Client: The target is a DUF411 domain-containing protein from Gammaproteobacteria.

Target sequence: MNFGKKAHIVSTVSFFVTAFTFSPIAHSAETIEVWKSPTCGCCKKWVSHLEKNGFNVITHNTKKMQSIKDDFGVPKKLRSCHTAKIGQYIIEGHVPASDINELLKANPKDVKVLSAPGMPAGSPGMEMGKRFDPYPTVTYNTNKEFTLFNYHSE

Starting minibinder: GQSSDDEKYQNKYHRKMRKLYKKLLKYAKKAASKSATEKEKKKLEKEIKKIMEKMWKLYLEYIDYKKDQ

Co-folded model of the target and the binder:
Amino acid sequence: MNFGKKAHIVSTVSFFVTAFTFSPIAHSAETIEVWKSPTCGCCKKWVSHLEKNGFNVITHNTKKMQSIKDDFGVPKKLRSCHTAKIGQYIIEGHVPASDINELLKANPKDVKVLSAPGMPAGSPGMEMGKRFDPYPTVTYNTNKEFTLFNYHSE
Amino acid sequence: GQSSDDEKYQNKYHRKMRKLYKKLLKYAKKAASKSATEKEKKKLEKEIKKIMEKMWKLYLEYIDYKKDQ
């Protein structure tokens, strides 16, 4: 069963569906900045996933990833190999572009981080043949609460 | 390669997550029902939050197990 696209499943029945005003002229909708190790292959694959899904990506290669995560306030429980920023949100790890789009559309004011913790097999950039580990994406808010955002099982 | 114990652990994780997810969908459907009162919605939202916490904790245990492999 595919869980995606149902924002009301995240127990926030107050999500508003806004009529989408489409502008066909824009060649890139959203810019996302990504911090990663220069040698991280799975990070590069995640960047490619974002580009294929319409994001304009700016990469920052660094060997000091823990400092980046500390500065952005990424809780240790949520950490993965790379960290990204789009608008007010920190995107941690191999979060699918569809989840990022859902987050931006919902535009919650109290969410700080959206994470796919660890490196779950089968997440974008972590394709490992037929191997797939079901995984949640999780938000961290201004009240330091962790809330399941989405669940990916295929 | 992956050992037989690793496969058993992964299968247990998948089964537990599937059960929690089915329960989550059931409660989310009830909370979205037109016939649900505000009191019922509030109670269901609390139960949904508990299920989400269980799924989150189970996932943390799973990724910690994988780091030790």
């Amino acid at each position: 069963m595919n869980f995606g696209k149902k924002a009301h499943i995240v127990s926030t029945v107050s999500f508003f569906v806004t009529a989408f005003t489409f502008s066909p002229i824009a060649h890139s909708a959203e810019t996302i900045e990504v911090w990663k190790s220069p040698t991280c292959g799975c990070c590069k694959k995640w960047v490619s996933h974002l580009e294929k899904n319409g994001f304009n990506v700016i990469t920052h290669n660094t060997k000091k990833m823990q400092s980046i995560k500390d500065d952005f306030g990424v809780p240790k429980k949520l950490r993965s190999c790379h960290t990204a920023k789009i608008g007010q949100y920190i995107i941690e790890g191999h979060v699918p572009a569809s989840d990022i789009n859902e987050l931006l559309k919902a535009n919650p004011k109290d969410v700080k981080v959206l994470s796919a913790p660890g490196m779950p097999a089968g997440s974008p950039g972590m394709e490992m043949g037929k191997r797939f580990d079901p995984y949640p994406t999780v938000t961290y808010n201004t009240n330091k609460e962790f809330t399941l955002f989405n669940y990916h099982s295929e | 390669g992956q050992s037989s114990d690793d496969e058993k652990y992964q299968n247990k994780y998948h089964r537990k997550m599937r059960k929690l997810y089915k329960k989550l969908l059931k409660y989310a459907k009830k909370a979205a029902s037109k016939s649900a009162t505000e009191k019922e919605k509030k109670k269901l939202e609390k139960e949904i939050k508990k299920i989400m916490e269980k799924m989150w904790k189970l996932y943390l245990e799973y990724i910690d197990y994988k780091k030790d492999q």

Consultant: All structures and binding changes discussed here are a computational model's predictions, not measurements.

Client: What happens with the binder mutations Lys49 to Pro, Met52 to Ala and Ile63 to Gln?

Consultant: This mutant is predicted to bind worse than the starting design, which remains the current lead. Met52 and Ile63 pack against the target's Leu148 and Pro117, whereas their replacements only graze the surface. Lys49 has no steady contact, but proline may disturb its helix, the binder's second.

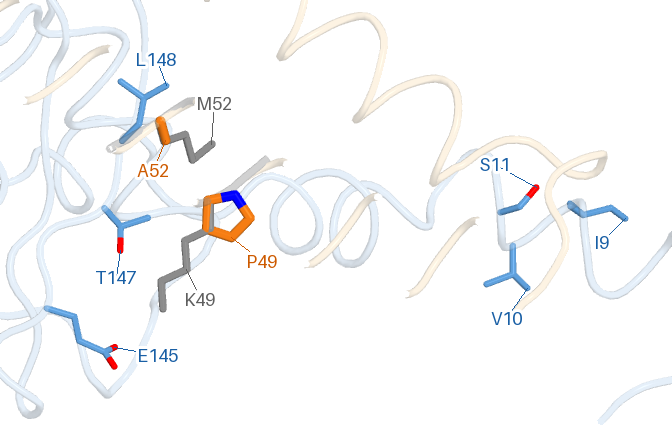
Met52 to Ala and Lys49 to Pro near target Leu148 and Thr147, with old side chains gray, new ones orange and target residues blue. Throughout, dashed lines are the polar contacts of just the one model drawn; the text goes by what most predictions agree on, which may be fewer bonds.

Client: And Tyr13 to Met?

Consultant: It underperforms badly in silico. Tyr13, on the first helix, rests against the target's Pro134 and hydrogen-bonds to its backbone. Methionine lacks both ring and hydroxyl, which may explain why no reliable pose emerges.

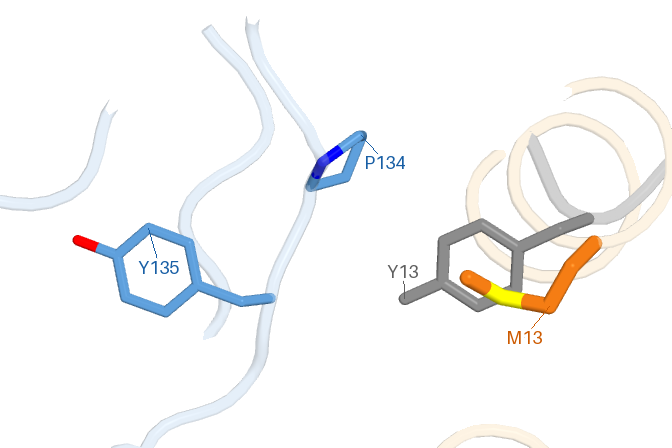
Tyr13 to Met beside target Pro134 and Tyr135.

Client: What about Tyr21 to Ile, Glu45 to Met and Tyr62 to Arg?

Consultant: The calculation strongly disfavors them, leaving the binder's placement uncertain. Tyr21's packing on the target's Tyr151 and Tyr62's hydrogen bond to the target's Asp133 are both at stake. Those seem likelier causes than Glu45, which has no steady contact.

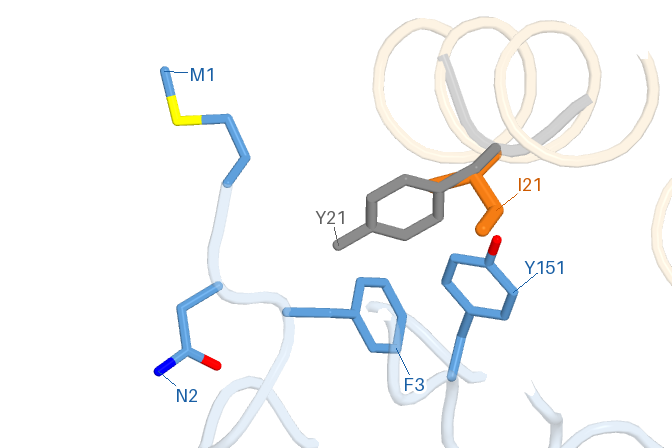
Tyr21 to Ile, overlaid on the lead's pose, near target Tyr151.

Client: Met17 to Gly with Lys54 to Ala?

Consultant: This is expected to be a stronger binder and becomes the current lead. Gly17 gives up most of methionine's contact with the target's Tyr151, and position 54 has no steady contact either way. The pose shifts: binder Leu60 gains the target's Pro117, while binder Trp56 leaves target Lys77, Leu78 and Pro117. These contacts don't readily explain the gain.

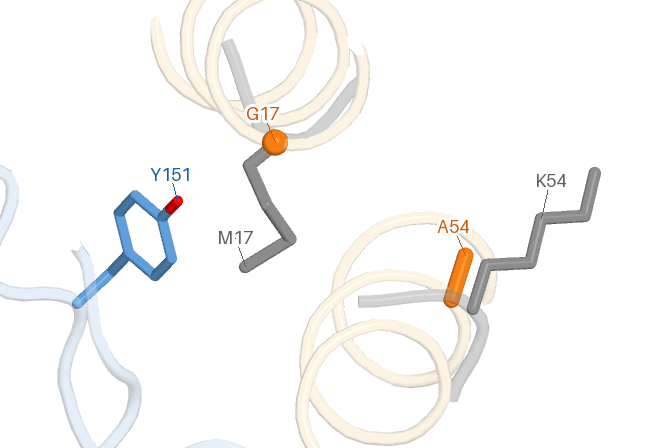
Met17 to Gly and Lys54 to Ala, with target Tyr151.

Client: How do Tyr21 to Thr, Leu24 to Tyr and Met52 to Asp fare?

Consultant: Predicted binding is much worse, with no dependable pose. Threonine removes the ring lying against the target's Tyr151. Tyrosine adds bulk where Leu24 skims the target's Leu148, and aspartate replaces Met52's greasy contact with that leucine by a charge. Any of these could contribute.

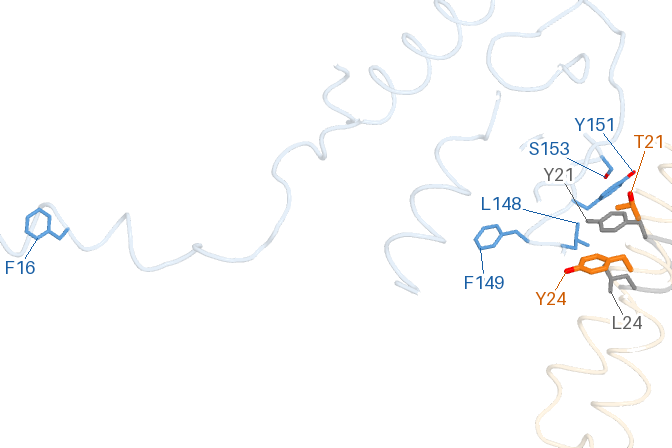
Tyr21 to Thr and Leu24 to Tyr near target Leu148 and Tyr151.

Client: And Tyr21 to His alone?

Consultant: It underperforms the current lead in silico. Histidine still packs against the target's Tyr151, but its smaller, more polar ring probably makes a poorer partner. Binder Leu60 also loses the target's Pro117.

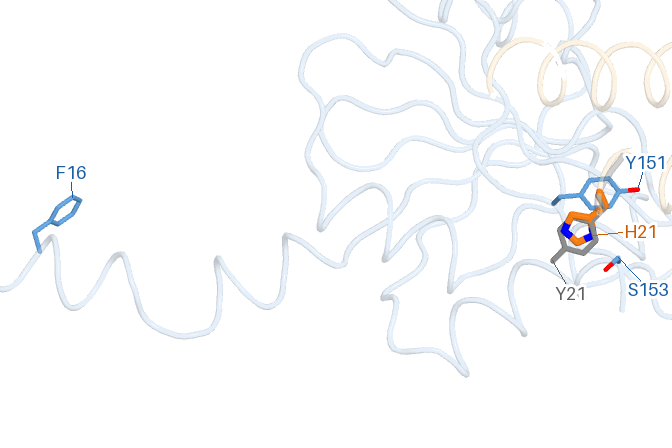
Tyr21 to His beside target Tyr151 and Ser153.

Client: What does Leu60 to Phe do?

Consultant: The calculation favors it, so it joins the current lead. Leucine reaches the target's Lys77 and Pro117; phenylalanine keeps both and adds Leu78 and Phe146. The larger ring plausibly covers more of this mostly hydrophobic patch.

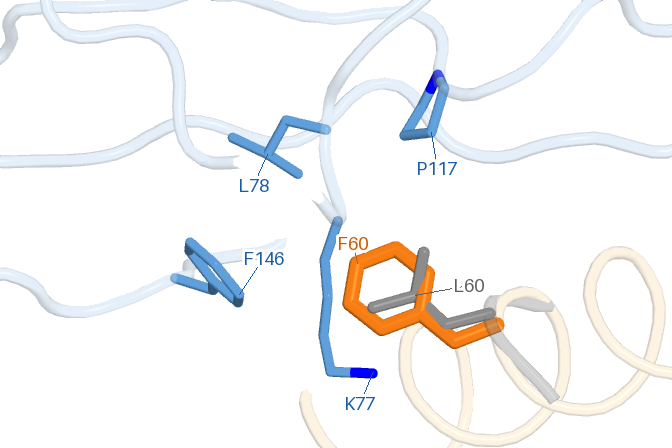
Leu60 to Phe among target Lys77, Leu78, Pro117 and Phe146.

Client: Gln10 to Asn with Ile63 to Gln?

Consultant: That is expected to be a much weaker binder. Gln10 hydrogen-bonds to the target's Asp133, and the shorter asparagine loses that bond. Polar Gln63 only brushes the target's Pro117 and Gly118, giving up isoleucine's packing on the proline. Either loss could matter.

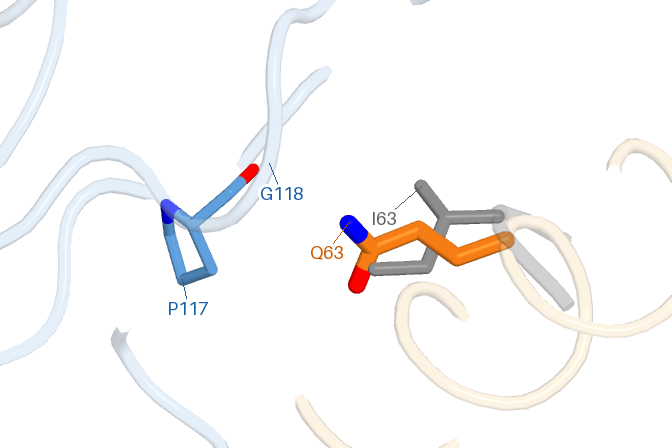
Ile63 to Gln near target Pro117 and Gly118, with the old binder overlaid on the new pose.

Client: What about Ile63 to Leu?

Consultant: Predicted binding is about the same, so the current lead keeps isoleucine. Leucine preserves the packing on the target's Pro117 and adds Gly118, suggesting that either branched hydrophobic side chain suits this loop.

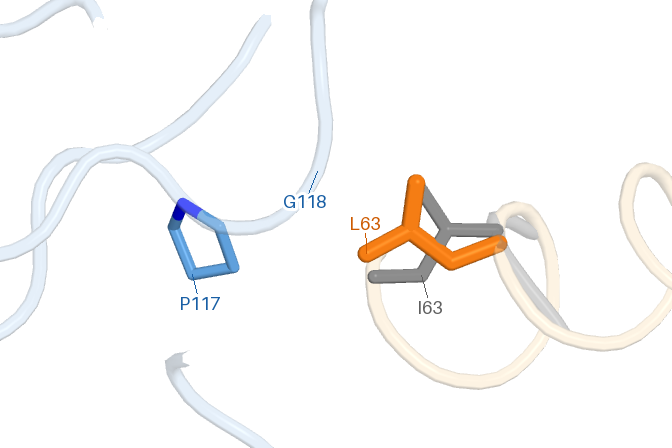
Ile63 to Leu beside target Pro117 and Gly118.

Client: Tyr13 to Phe together with Phe60 to Trp?

Consultant: The pair is heavily disfavored by the calculation, and no credible pose results. Phe13 lacks the hydroxyl for bonding to the target's Pro134 backbone, while tryptophan may be too bulky for the patch around target Leu78 and Phe146. Their effects can't be separated.

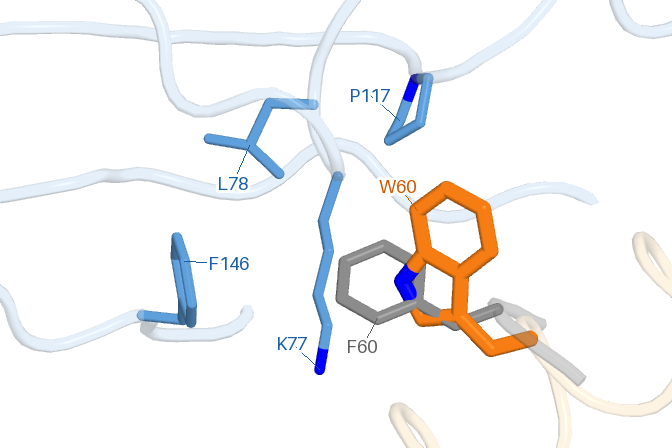
Phe60 to Trp among target Lys77, Leu78, Pro117 and Phe146.

Client: How about His14 to Tyr, Tyr59 to Met and Tyr62 to Phe?

Consultant: This mutant is predicted to bind far worse, with its position unresolved. His14 and Tyr62 both hydrogen-bond to the target's Asp133. Tyr59 bonds to the target's Pro117 backbone and packs against that proline, Tyr135 and Pro136. Removing two hydroxyls while altering His14 probably dismantles much of this network.

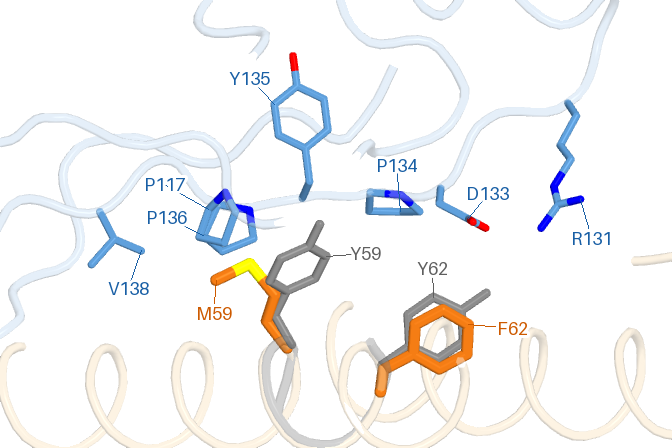
Tyr59 to Met and Tyr62 to Phe, overlaid on the lead's pose, near target Pro117, Asp133, Tyr135 and Pro136.

Client: And Tyr13 to Ile, Gly17 to Gln and Tyr62 to Val?

Consultant: They fall far behind in silico, without a trustworthy pose. Isoleucine and valine cannot replace the tyrosines' hydrogen bonds to the target's Pro134 and Asp133, a plausible cause. What glutamine does near the target's Tyr151 is unknown.

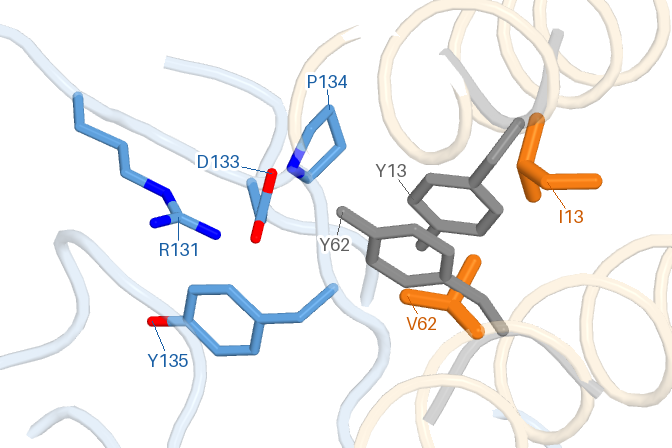
Tyr13 to Ile and Tyr62 to Val, overlaid on the lead's pose, near target Asp133 and Pro134.

Client: What comes of Gly17 to Met, Ala28 to Gln and Trp56 to Leu?

Consultant: This mutant is predicted to bind better, and all three mutations enter the current lead. Trp56 contacts the target's Phe146 and Leu148; leucine adds Pro136, Val138 and Thr147, perhaps by nestling closer to the strands. Met17 again packs on the target's Tyr151, while position 28 still has no steady contact. Binder Tyr21 and Ile63 gain target Ser153 and Gly118 respectively, though binder Gln10 and Tyr13 let go of target Asp133 and Pro134. No single mutation can take the credit.

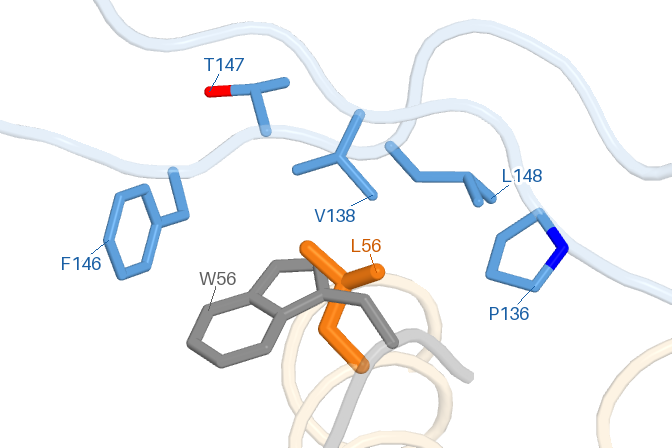
Trp56 to Leu among target Pro136, Val138, Phe146, Thr147 and Leu148.

Client: And Leu56 to Phe?

Consultant: The calculation disfavors it. Phenylalanine keeps leucine's other contacts but loses the target's Pro136. Binder Gln10 and Tyr13 recover their hydrogen bonds, yet Tyr21 and Ile63 lose their new contacts, and binder Lys66 loses its salt bridge to the target's Asp133. A bulky ring here may tilt the binder.

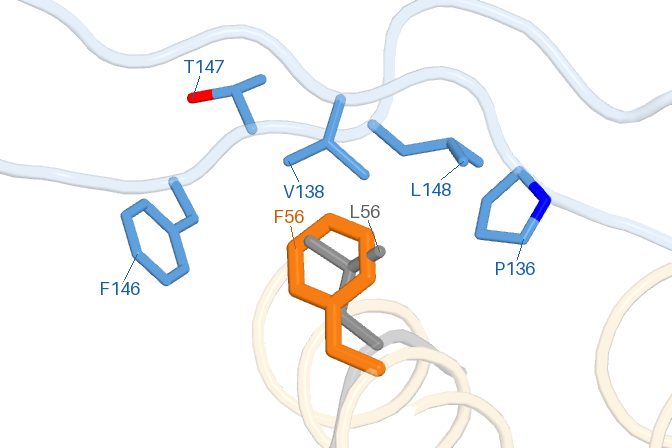
Leu56 to Phe among target Pro136, Val138, Phe146, Thr147 and Leu148.

Client: What about Asp5 to Ala?

Consultant: It performs about equally in silico and isn't carried forward. Neither side chain steadily touches the target, and binder Phe60 picking up the target's Pro117 brings no evident benefit.

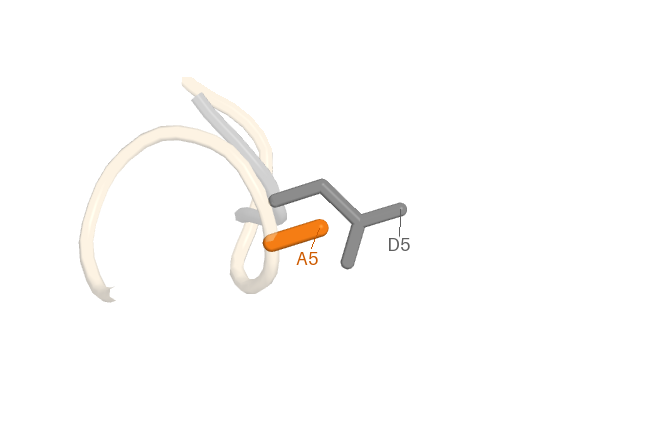
Asp5 to Ala, with no target residue close enough to draw.

Client: Lys23 to Arg, Met52 to Lys and Phe60 to Leu?

Consultant: Expect a weaker binder. Leu60 touches the target's Pro117 but surrenders Leu78 and Phe146, consistent with the earlier preference for phenylalanine. Lys52 still packs on the target's Leu148, though it brings a charge to a hydrophobic spot, and position 23 has no steady contact. Binder Leu56 and Ile63 also lose some packing.

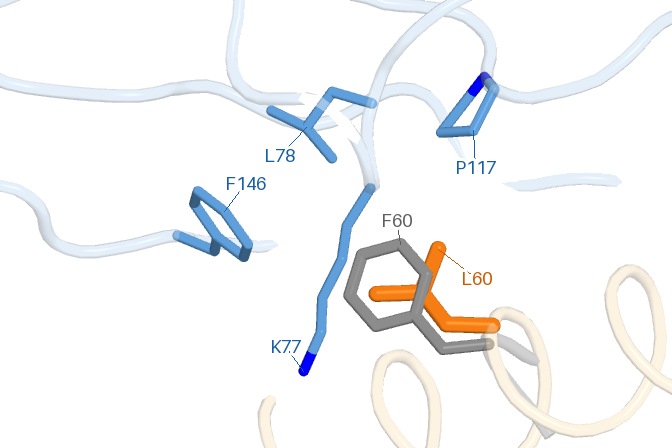
Phe60 to Leu among target Lys77, Leu78, Pro117 and Phe146.

Client: And Ile48 to Met, Met52 to Ala and Met55 to Phe?

Consultant: The mutant underperforms in silico, so the current lead stands. Ala52 nearly loses the target's Leu148. Phe55 keeps methionine's contacts with target Leu148 and Tyr151 and adds Pro136, which binder Leu56 loses. Position 48 stays off the interface. New contacts elsewhere, including a salt bridge from binder Lys49 to target Glu145, apparently don't compensate.

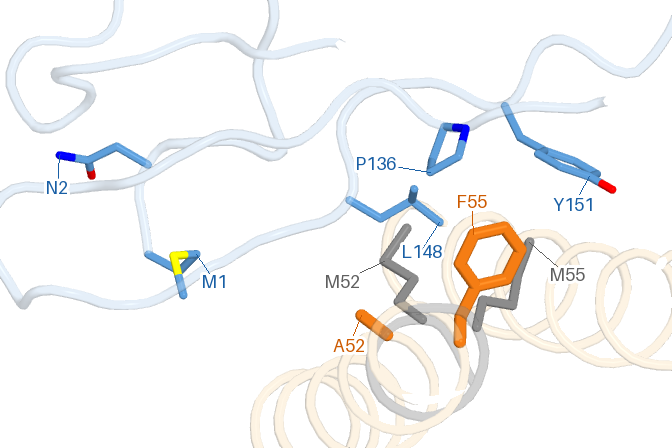
Met55 to Phe and Met52 to Ala near target Pro136, Leu148 and Tyr151.

Client: Which design comes out best overall?

Consultant: The current lead, predicted to bind far better than the start, with a confidently modelled interface. It carries Ala28 to Gln, Lys54 to Ala, Trp56 to Leu and Leu60 to Phe, with Met17 restored.

Final sequence: GQSSDDEKYQNKYHRKMRKLYKKLLKYQKKAASKSATEKEKKKLEKEIKKIMEAMLKLYFEYIDYKKDQ

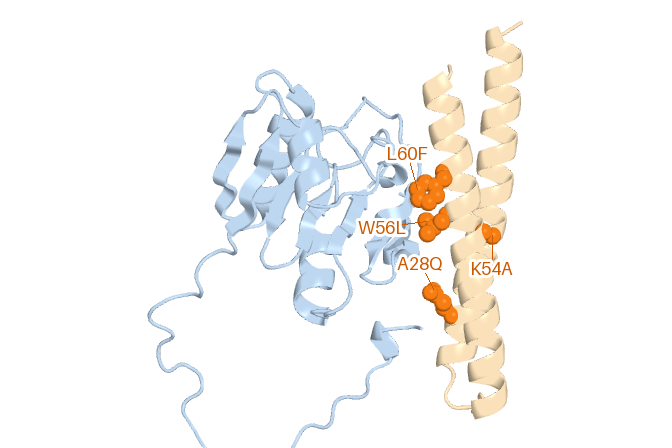
The final complex, with the target pale blue, the binder pale orange and side chains differing from the start as orange spheres.

Client: So what does this target want from a binder?

Consultant: The predictions favor well-fitted hydrophobic packing, mostly from the second helix. Binder position 56 prefers leucine to phenylalanine against the target's strands, while 60 prefers phenylalanine to leucine against target Leu78 and Phe146. Position 63 accepts isoleucine or leucine on the target's Pro117. Binder Met52 and Met55 cover the target's Leu148, while Met17, Tyr21 and Met55 meet the target's Tyr151.

Polar anchors come from binder Tyr59, bonded to the target's Pro117 backbone, and binder Lys66, paired with the target's Asp133. Binder Tyr13 and Tyr62 also look worth keeping: neither is a steady contact in the final model, yet every mutant replacing them is strongly disfavored.

The predictions argue against smaller side chains at binder position 21, alanine or charges at 52, glutamine at 63 and tryptophan at 60, though most of that evidence comes from combined mutations.